Designing a minibinder for ribosomal protein bS6

The target is small ribosomal subunit protein bS6 from an Aerophobetes bacterium.

Target sequence: MDTYEVILAFQPELDEEIRKATLEKLESIISDGKGKIEDLNQLGMRKFAYEVKKAKEGFFVLASFQTEPSQISRIREFLNSDEVIVRAMLTKQRIPAKGEKDGQSEQSAVDRTSHQGT

Starting binder: EFEFEFEFNENAPYEKEFSRAFKKAARHLRNAGPKGIKKIVKRFAKFIKRLMKKNGVDASDVAMFAFNLYLLLREYIKDEEAEDLIEFVLNQ

Predicted complex (target, then binder):
Amino acid sequence: MDTYEVILAFQPELDEEIRKATLEKLESIISDGKGKIEDLNQLGMRKFAYEVKKAKEGFFVLASFQTEPSQISRIREFLNSDEVIVRAMLTKQRIPAKGEKDGQSEQSAVDRTSHQGT
Amino acid sequence: EFEFEFEFNENAPYEKEFSRAFKKAARHLRNAGPKGIKKIVKRFAKFIKRLMKKNGVDASDVAMFAFNLYLLLREYIKDEEAEDLIEFVLNQ
């Protein structure tokens, strides 16, 4: 299991219930792949730096989730094919070994209690 | 050419600094293509790392900075390459 972060931009005039349904679809795909959403933060309406698909703004959602690397292509396919998602950016979080004042994750595959934050 | 400015949390004192750096990077890429993209990414990685060490920096502002940089980069390179570079920026 690796930790990933996704930033979603929805169409600005999208009905809240449709946005919720789309987020539930994403959660379902992640759960079906034995993953789990760790956190989900709806940022609300924000403007893009420039027009994207003729839109000047979008409704932004931040989510972090765990999944197997093998599931990422399936998740990308959903994010790219859904018609109400204007753009999505998917990044893998790297887990630093530990931190003194960084507030970081633990090392994966290691039995030590070391975490590094930066 | 870029008609819209970033709209960030007004309590985020770094908006003007990011916007200025972003506009310079956008102008450079437009004029010279993807040359220098590595230097641009390194500069933003240092900027983001500095922001993340400061008290009072909102994680949503950092996310929006990263997203807008991603939008800029994907104009010149493949989506997955742009995502990899942003991953580098965020995981410094």

All structures and binding effects here are computed, and none has been checked by experiment.

Round 1. What happens on changing binder phenylalanine 22 to glutamine, alanine 63 to tryptophan and phenylalanine 67 to methionine? The originals touch, respectively, target Ala49, Leu62 and a hydrophobic patch including Ile7, Phe48 and Phe60.

Prediction: Binding is worse. The binder shifts, and its Met67 misses target Phe48. Binder Trp63 reaches target Ile7 and Met89, but its bulk may displace its neighbors.

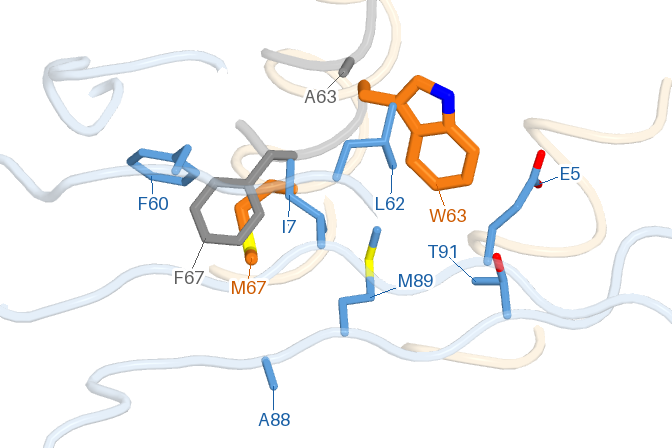
Phenylalanine 67 to methionine and alanine 63 to tryptophan (old gray, new orange), with target Ile7, Phe60 and Leu62 in blue. These views use one predicted model apiece and draw its polar contacts as dashes; the description keeps to bonds found in a majority of the models.

Round 2. What about phenylalanine 2 to histidine, asparagine 68 to serine and glutamate 83 to aspartate? Binder Phe2 touches target Tyr50, while binder Asn68 and Glu83 hydrogen-bond to the target backbone at Ala49 and Leu90.

Prediction: The variant binds far worse and cannot be reliably placed. The shorter side chains may fall short of that backbone.

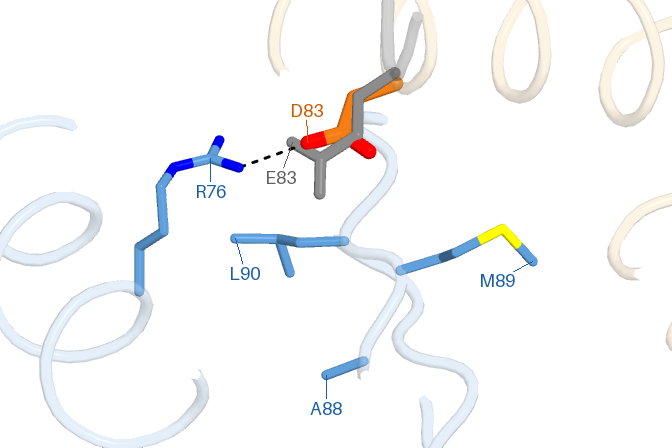
Glutamate 83 to aspartate, beside target Arg76 and Leu90.

Round 3. How do asparagine 68 to methionine and glutamate 87 to tyrosine fare? Both originals bond to the target backbone, at Ala49 and Lys92.

Prediction: Binding is far worse, with no dependable arrangement. Methionine cannot replace asparagine's hydrogen bond, which may contribute.

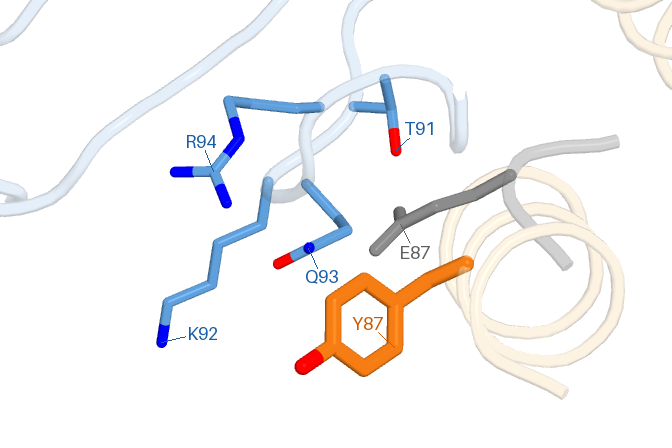
Glutamate 87 to tyrosine, near target Thr91 and Lys92.

Round 4. What follows from phenylalanine 6 to tyrosine, glutamate 75 to leucine and leucine 90 to lysine? These binder residues touch target Ala49, Tyr50 and, lightly, Thr91.

Prediction: The design binds far worse. Its placement is too uncertain to show why.

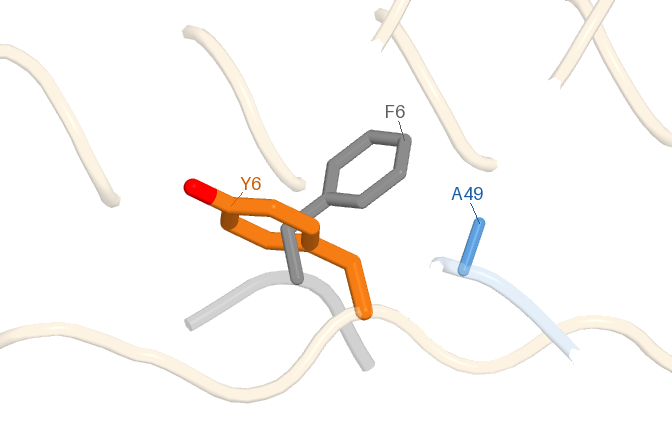
Phenylalanine 6 to tyrosine, overlaid on the earlier design's pose beside target Ala49.

Round 5. What of leucine 72 to glutamine and glutamate 75 to lysine, in binder helix 3? The leucine grazes target Tyr50, and the glutamate rests against it.

Prediction: Binding is worse, and the geometry is uncertain. The edits may disturb the surface that receives the tyrosine.

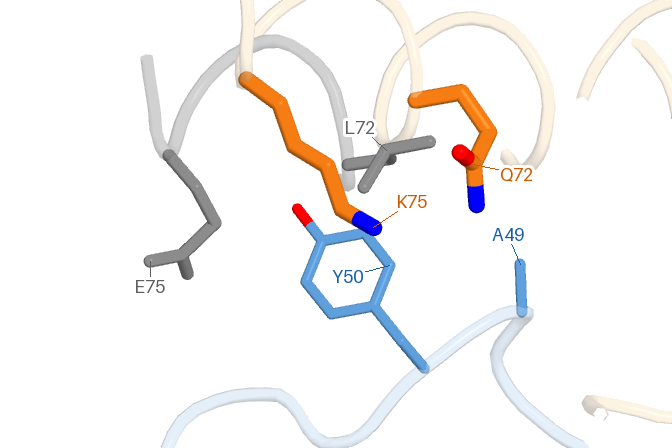
Glutamate 75 to lysine and leucine 72 to glutamine, near target Ala49 and Tyr50.

Round 6. How about phenylalanine 67 to tryptophan and arginine 74 to isoleucine? The phenylalanine covers the hydrophobic patch, and the arginine lies against target Arg87.

Prediction: This binds better and becomes the best design so far. Binder Trp67 reaches target Ala9, and target Arg87 packs against binder Ile74 and gains a salt bridge with binder Asp79. Relieving charge repulsion probably helps, though neither edit is tested alone.

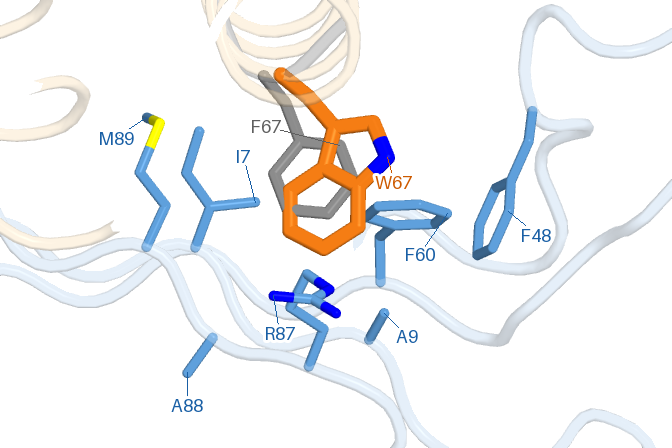
Phenylalanine 67 to tryptophan, among target Ile7, Ala9, Phe48 and Phe60.

Round 7. What comes of alanine 66 to tyrosine and leucine 71 to glutamine? The alanine brushes target Met89, and the leucine lies against target Phe48 and Tyr50.

Prediction: The variant binds worse. Binder Tyr66 gains little, Gln71 leaves the aromatic rings, and the shifted binder loses its Asp79 salt bridge. Glutamine may be too polar here.

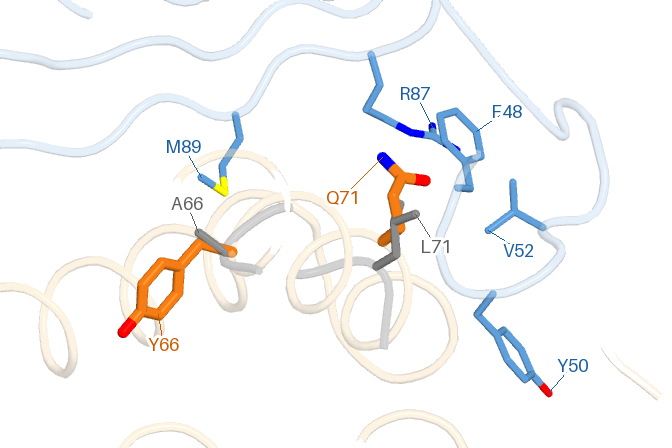
Leucine 71 to glutamine and alanine 66 to tyrosine, with target Phe48, Tyr50 and Met89.

Round 8. What about aspartate 61 to tyrosine, glutamate 75 to phenylalanine and glutamate 87 to aspartate? The first two skim target Arg46 and Tyr50, and the third bonds to the backbone of target Lys92.

Prediction: Binding is far worse, without a trustworthy placement. Aspartate keeps the charge at binder position 87 but may lack the reach.

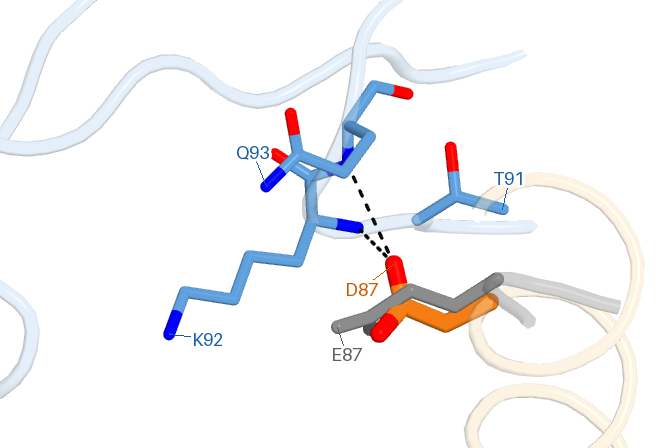
Glutamate 87 to aspartate, beside target Thr91 and Lys92.

Round 9. How do isoleucine 74 to valine, glutamate 87 to isoleucine and asparagine 91 to histidine fare? Binder Ile74 touches target Arg87, and the other two hold the target backbone at Lys92 and Arg94.

Prediction: The design binds far worse and has no clear position. Lost hydrogen bonds from helix 4 are a plausible cause.

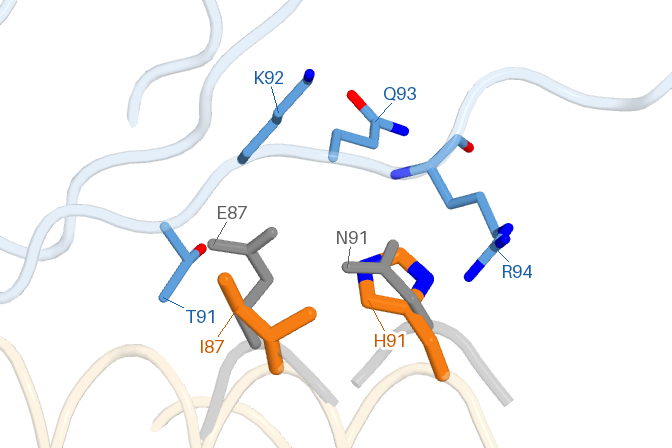
Asparagine 91 to histidine and glutamate 87 to isoleucine, near target Lys92 and Arg94.

Round 10. What follows from alanine 63 to serine, tyrosine 70 to tryptophan and isoleucine 74 to threonine? The alanine touches target Leu62, the tyrosine target Arg87 and Met89, and the isoleucine target Arg87.

Prediction: Binding is better, and all three edits carry forward. Binder Ser63 and Thr74 hydrogen-bond to target Glu5 and Arg87 respectively, while binder Trp70 adds target Ala88. Small polar groups and a broader ring may each contribute.

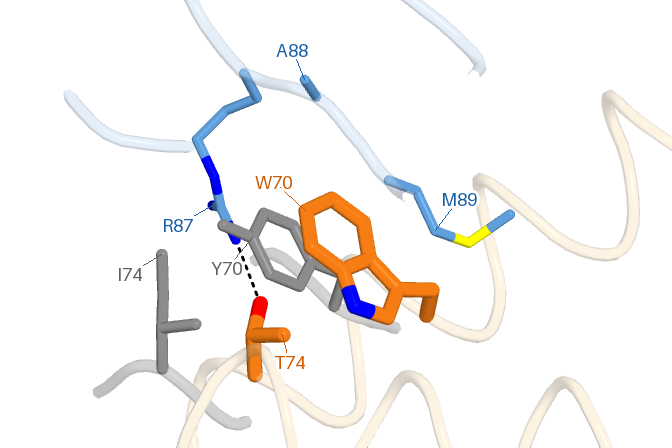
Tyrosine 70 to tryptophan and isoleucine 74 to threonine, with target Arg87, Ala88 and Met89.

Round 11. What of glutamate 80 to alanine, glutamate 83 to aspartate and asparagine 91 to leucine, in helix 4? Both glutamates form salt bridges with target Arg76, and the asparagine bonds to the backbone of target Arg94.

Prediction: This binds far worse, with its position unresolved. Weakening several polar anchors may release the helix.

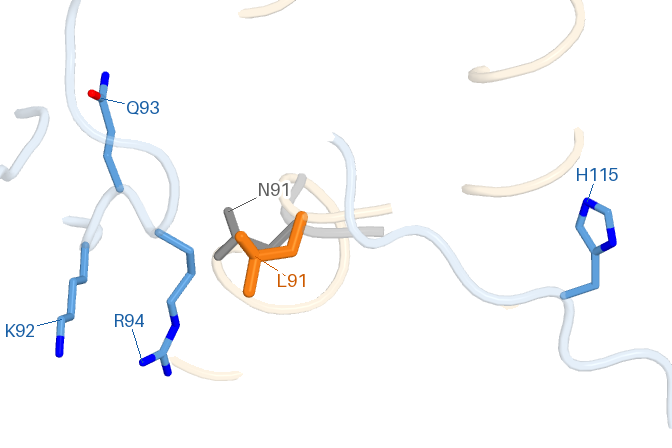
Asparagine 91 to leucine, near target Lys92, Gln93 and Arg94.

Round 12. How about serine 63 to asparagine, asparagine 68 to leucine and glutamate 83 to glutamine? The originals hydrogen-bond to target Glu5, Ala49 and Leu90, and the glutamate also pairs with target Arg76.

Prediction: Binding is far worse, and no reliable complex emerges. Leucine's side chain cannot hydrogen-bond and glutamine lacks the charge, either of which could matter.

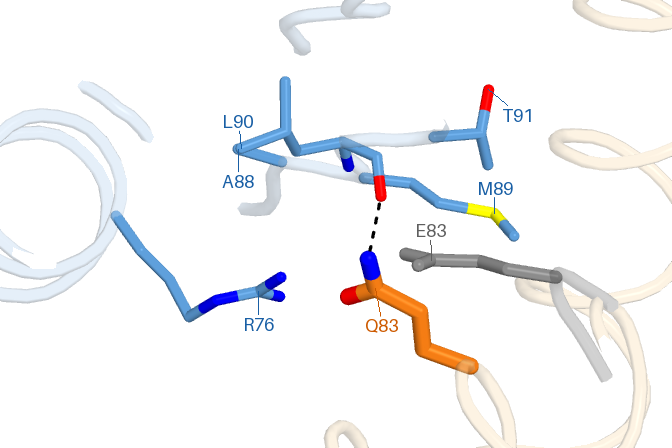
Glutamate 83 to glutamine, beside target Arg76 and Leu90.

Round 13. What comes of tryptophan 67 to phenylalanine, glutamate 80 to serine and isoleucine 86 to methionine? The tryptophan covers the hydrophobic patch, the glutamate pairs with target Arg76, and the isoleucine touches target Met89 and Thr91.

Prediction: The variant binds better and becomes the best design so far. The binder shifts, bringing its Phe67 and Leu71 against target Arg87, while its Met86 stays on target Met89. A better fit may outweigh the salt bridge lost at binder position 80.

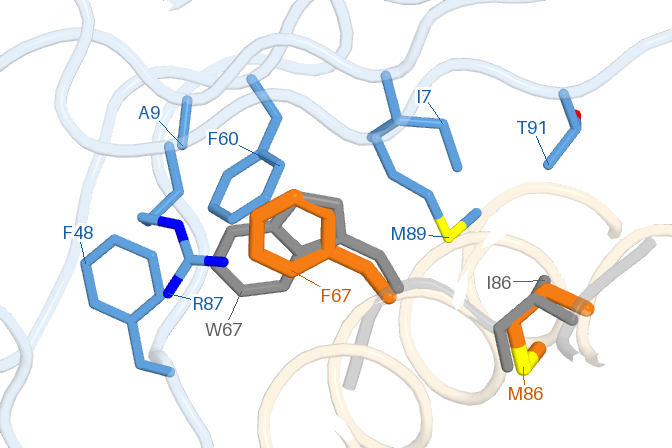
Tryptophan 67 to phenylalanine and isoleucine 86 to methionine, with target Phe48, Phe60 and Met89.

Round 14. What about serine 60 to lysine, phenylalanine 65 to histidine and glutamate 75 to glutamine? The serine touches target Leu43, the phenylalanine has no lasting target contact, and the glutamate hydrogen-bonds to target Tyr50.

Prediction: Binding is far worse. The edited positions keep their contacts, so these do not explain it. The binder shifts, however, and its Phe22 and Leu72 lose target Tyr50.

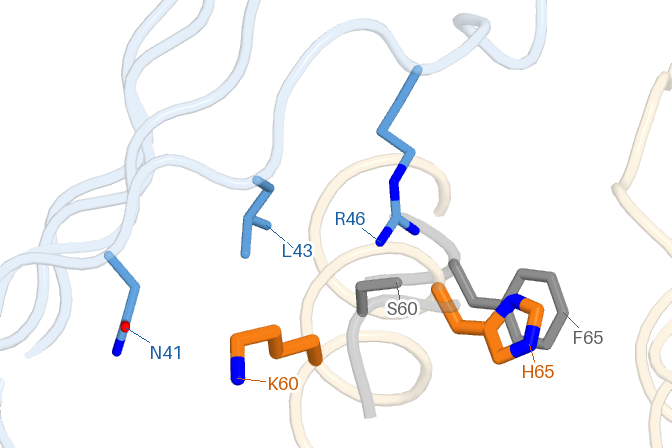
Serine 60 to lysine and phenylalanine 65 to histidine, with target Leu43 and Arg46.

Round 15. How do asparagine 9 to aspartate, glutamate 75 to glutamine and glutamate 87 to valine fare? The asparagine, in a loop, has no regular target partner, and the glutamates bond to target Tyr50 and Lys92.

Prediction: The design binds far worse. Binder Gln75 only grazes target Tyr50, and binder Val87 retains just target Thr91. Loosening both sites probably contributes.

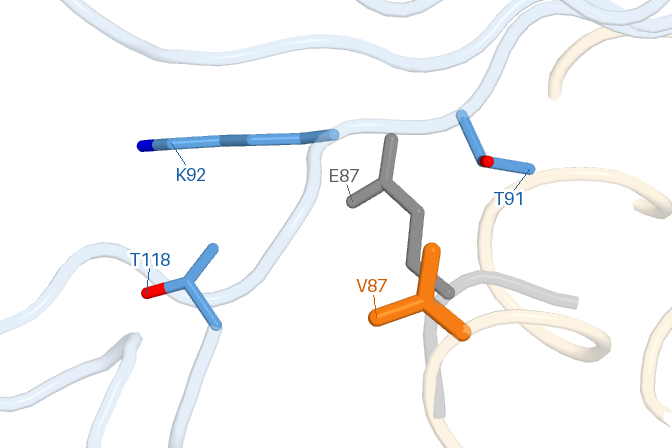
Glutamate 87 to valine, near target Thr91 and Lys92.

Round 16. What of methionine 64 to valine with glutamate 87 to valine? The methionine touches target Arg46 and Phe60, and the glutamate target Thr91 and Lys92.

Prediction: Binding is worse. Binder Val64 keeps both partners, but the binder shifts and its Val87 cannot bond to the target backbone, a likely cost.

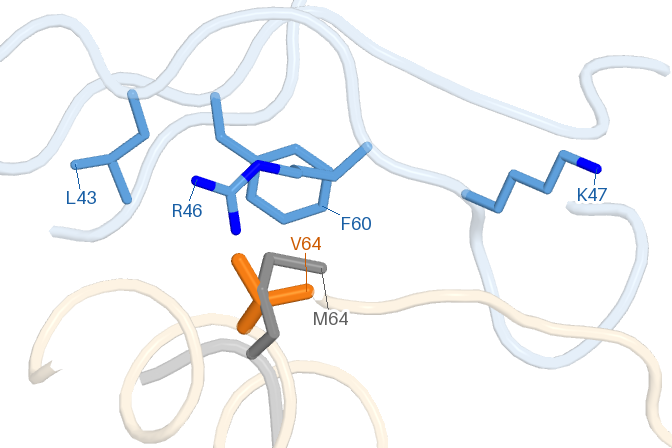
Methionine 64 to valine, beside target Arg46 and Phe60.

Round 17. What about serine 80 to glutamate with glutamate 87 to valine? The serine brushes target Arg76, and the glutamate holds the backbone of target Lys92.

Prediction: This binds worse. Binder Glu80 regains its salt bridge, but binder positions 87 and 91 both lose their bonds to target Lys92, which may cost more.

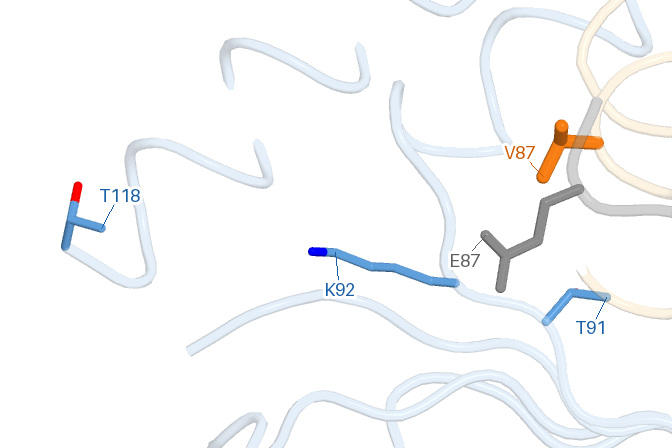
Glutamate 87 to valine, with target Thr91 and Lys92.

The best design overall comes from round 13, building on rounds 6 and 10, and is predicted to bind far better than the start. It carries Ser63, Trp70, Thr74, Ser80 and Met86, with Phe67 restored.

Final binder: EFEFEFEFNENAPYEKEFSRAFKKAARHLRNAGPKGIKKIVKRFAKFIKRLMKKNGVDASDVSMFAFNLWLLLTEYIKDSEAEDLMEFVLNQ

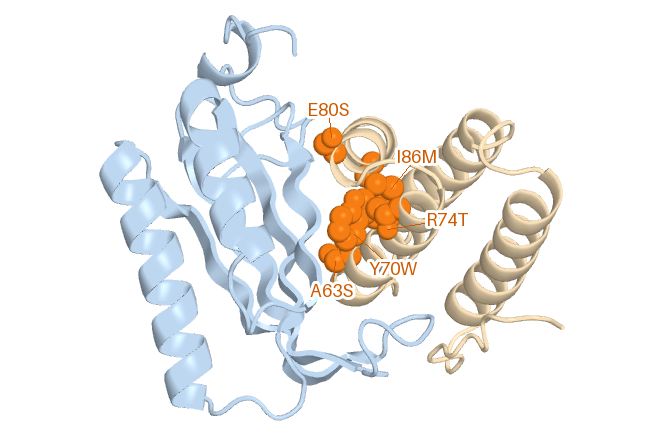
The final complex, with the target pale blue, the binder pale orange and side chains that differ from the start as orange spheres.

The predictions favor a hydrophobic center, with binder Met64, Phe67, Trp70, Leu71 and Met86 covering the target around Ile7, Phe48, Phe60 and Met89. Binder position 67 accepts phenylalanine or tryptophan. Beside target Arg87, they favor a small hydrogen-bonding residue at binder position 74 and an acid at 79, without a competing positive charge.

Around that center, they favor polar side chains that reach the target backbone: binder Asn68 to target Ala49, and binder Glu83, Glu87 and Asn91 to the stretch from target Leu90 to Arg94. Binder Glu83 also pairs with target Arg76, and binder Glu75 holds target Tyr50. Every variant altering any of these five binder residues is predicted to bind worse, though always alongside other edits. The predictions therefore argue against shortening them, neutralizing the acids or making them hydrophobic.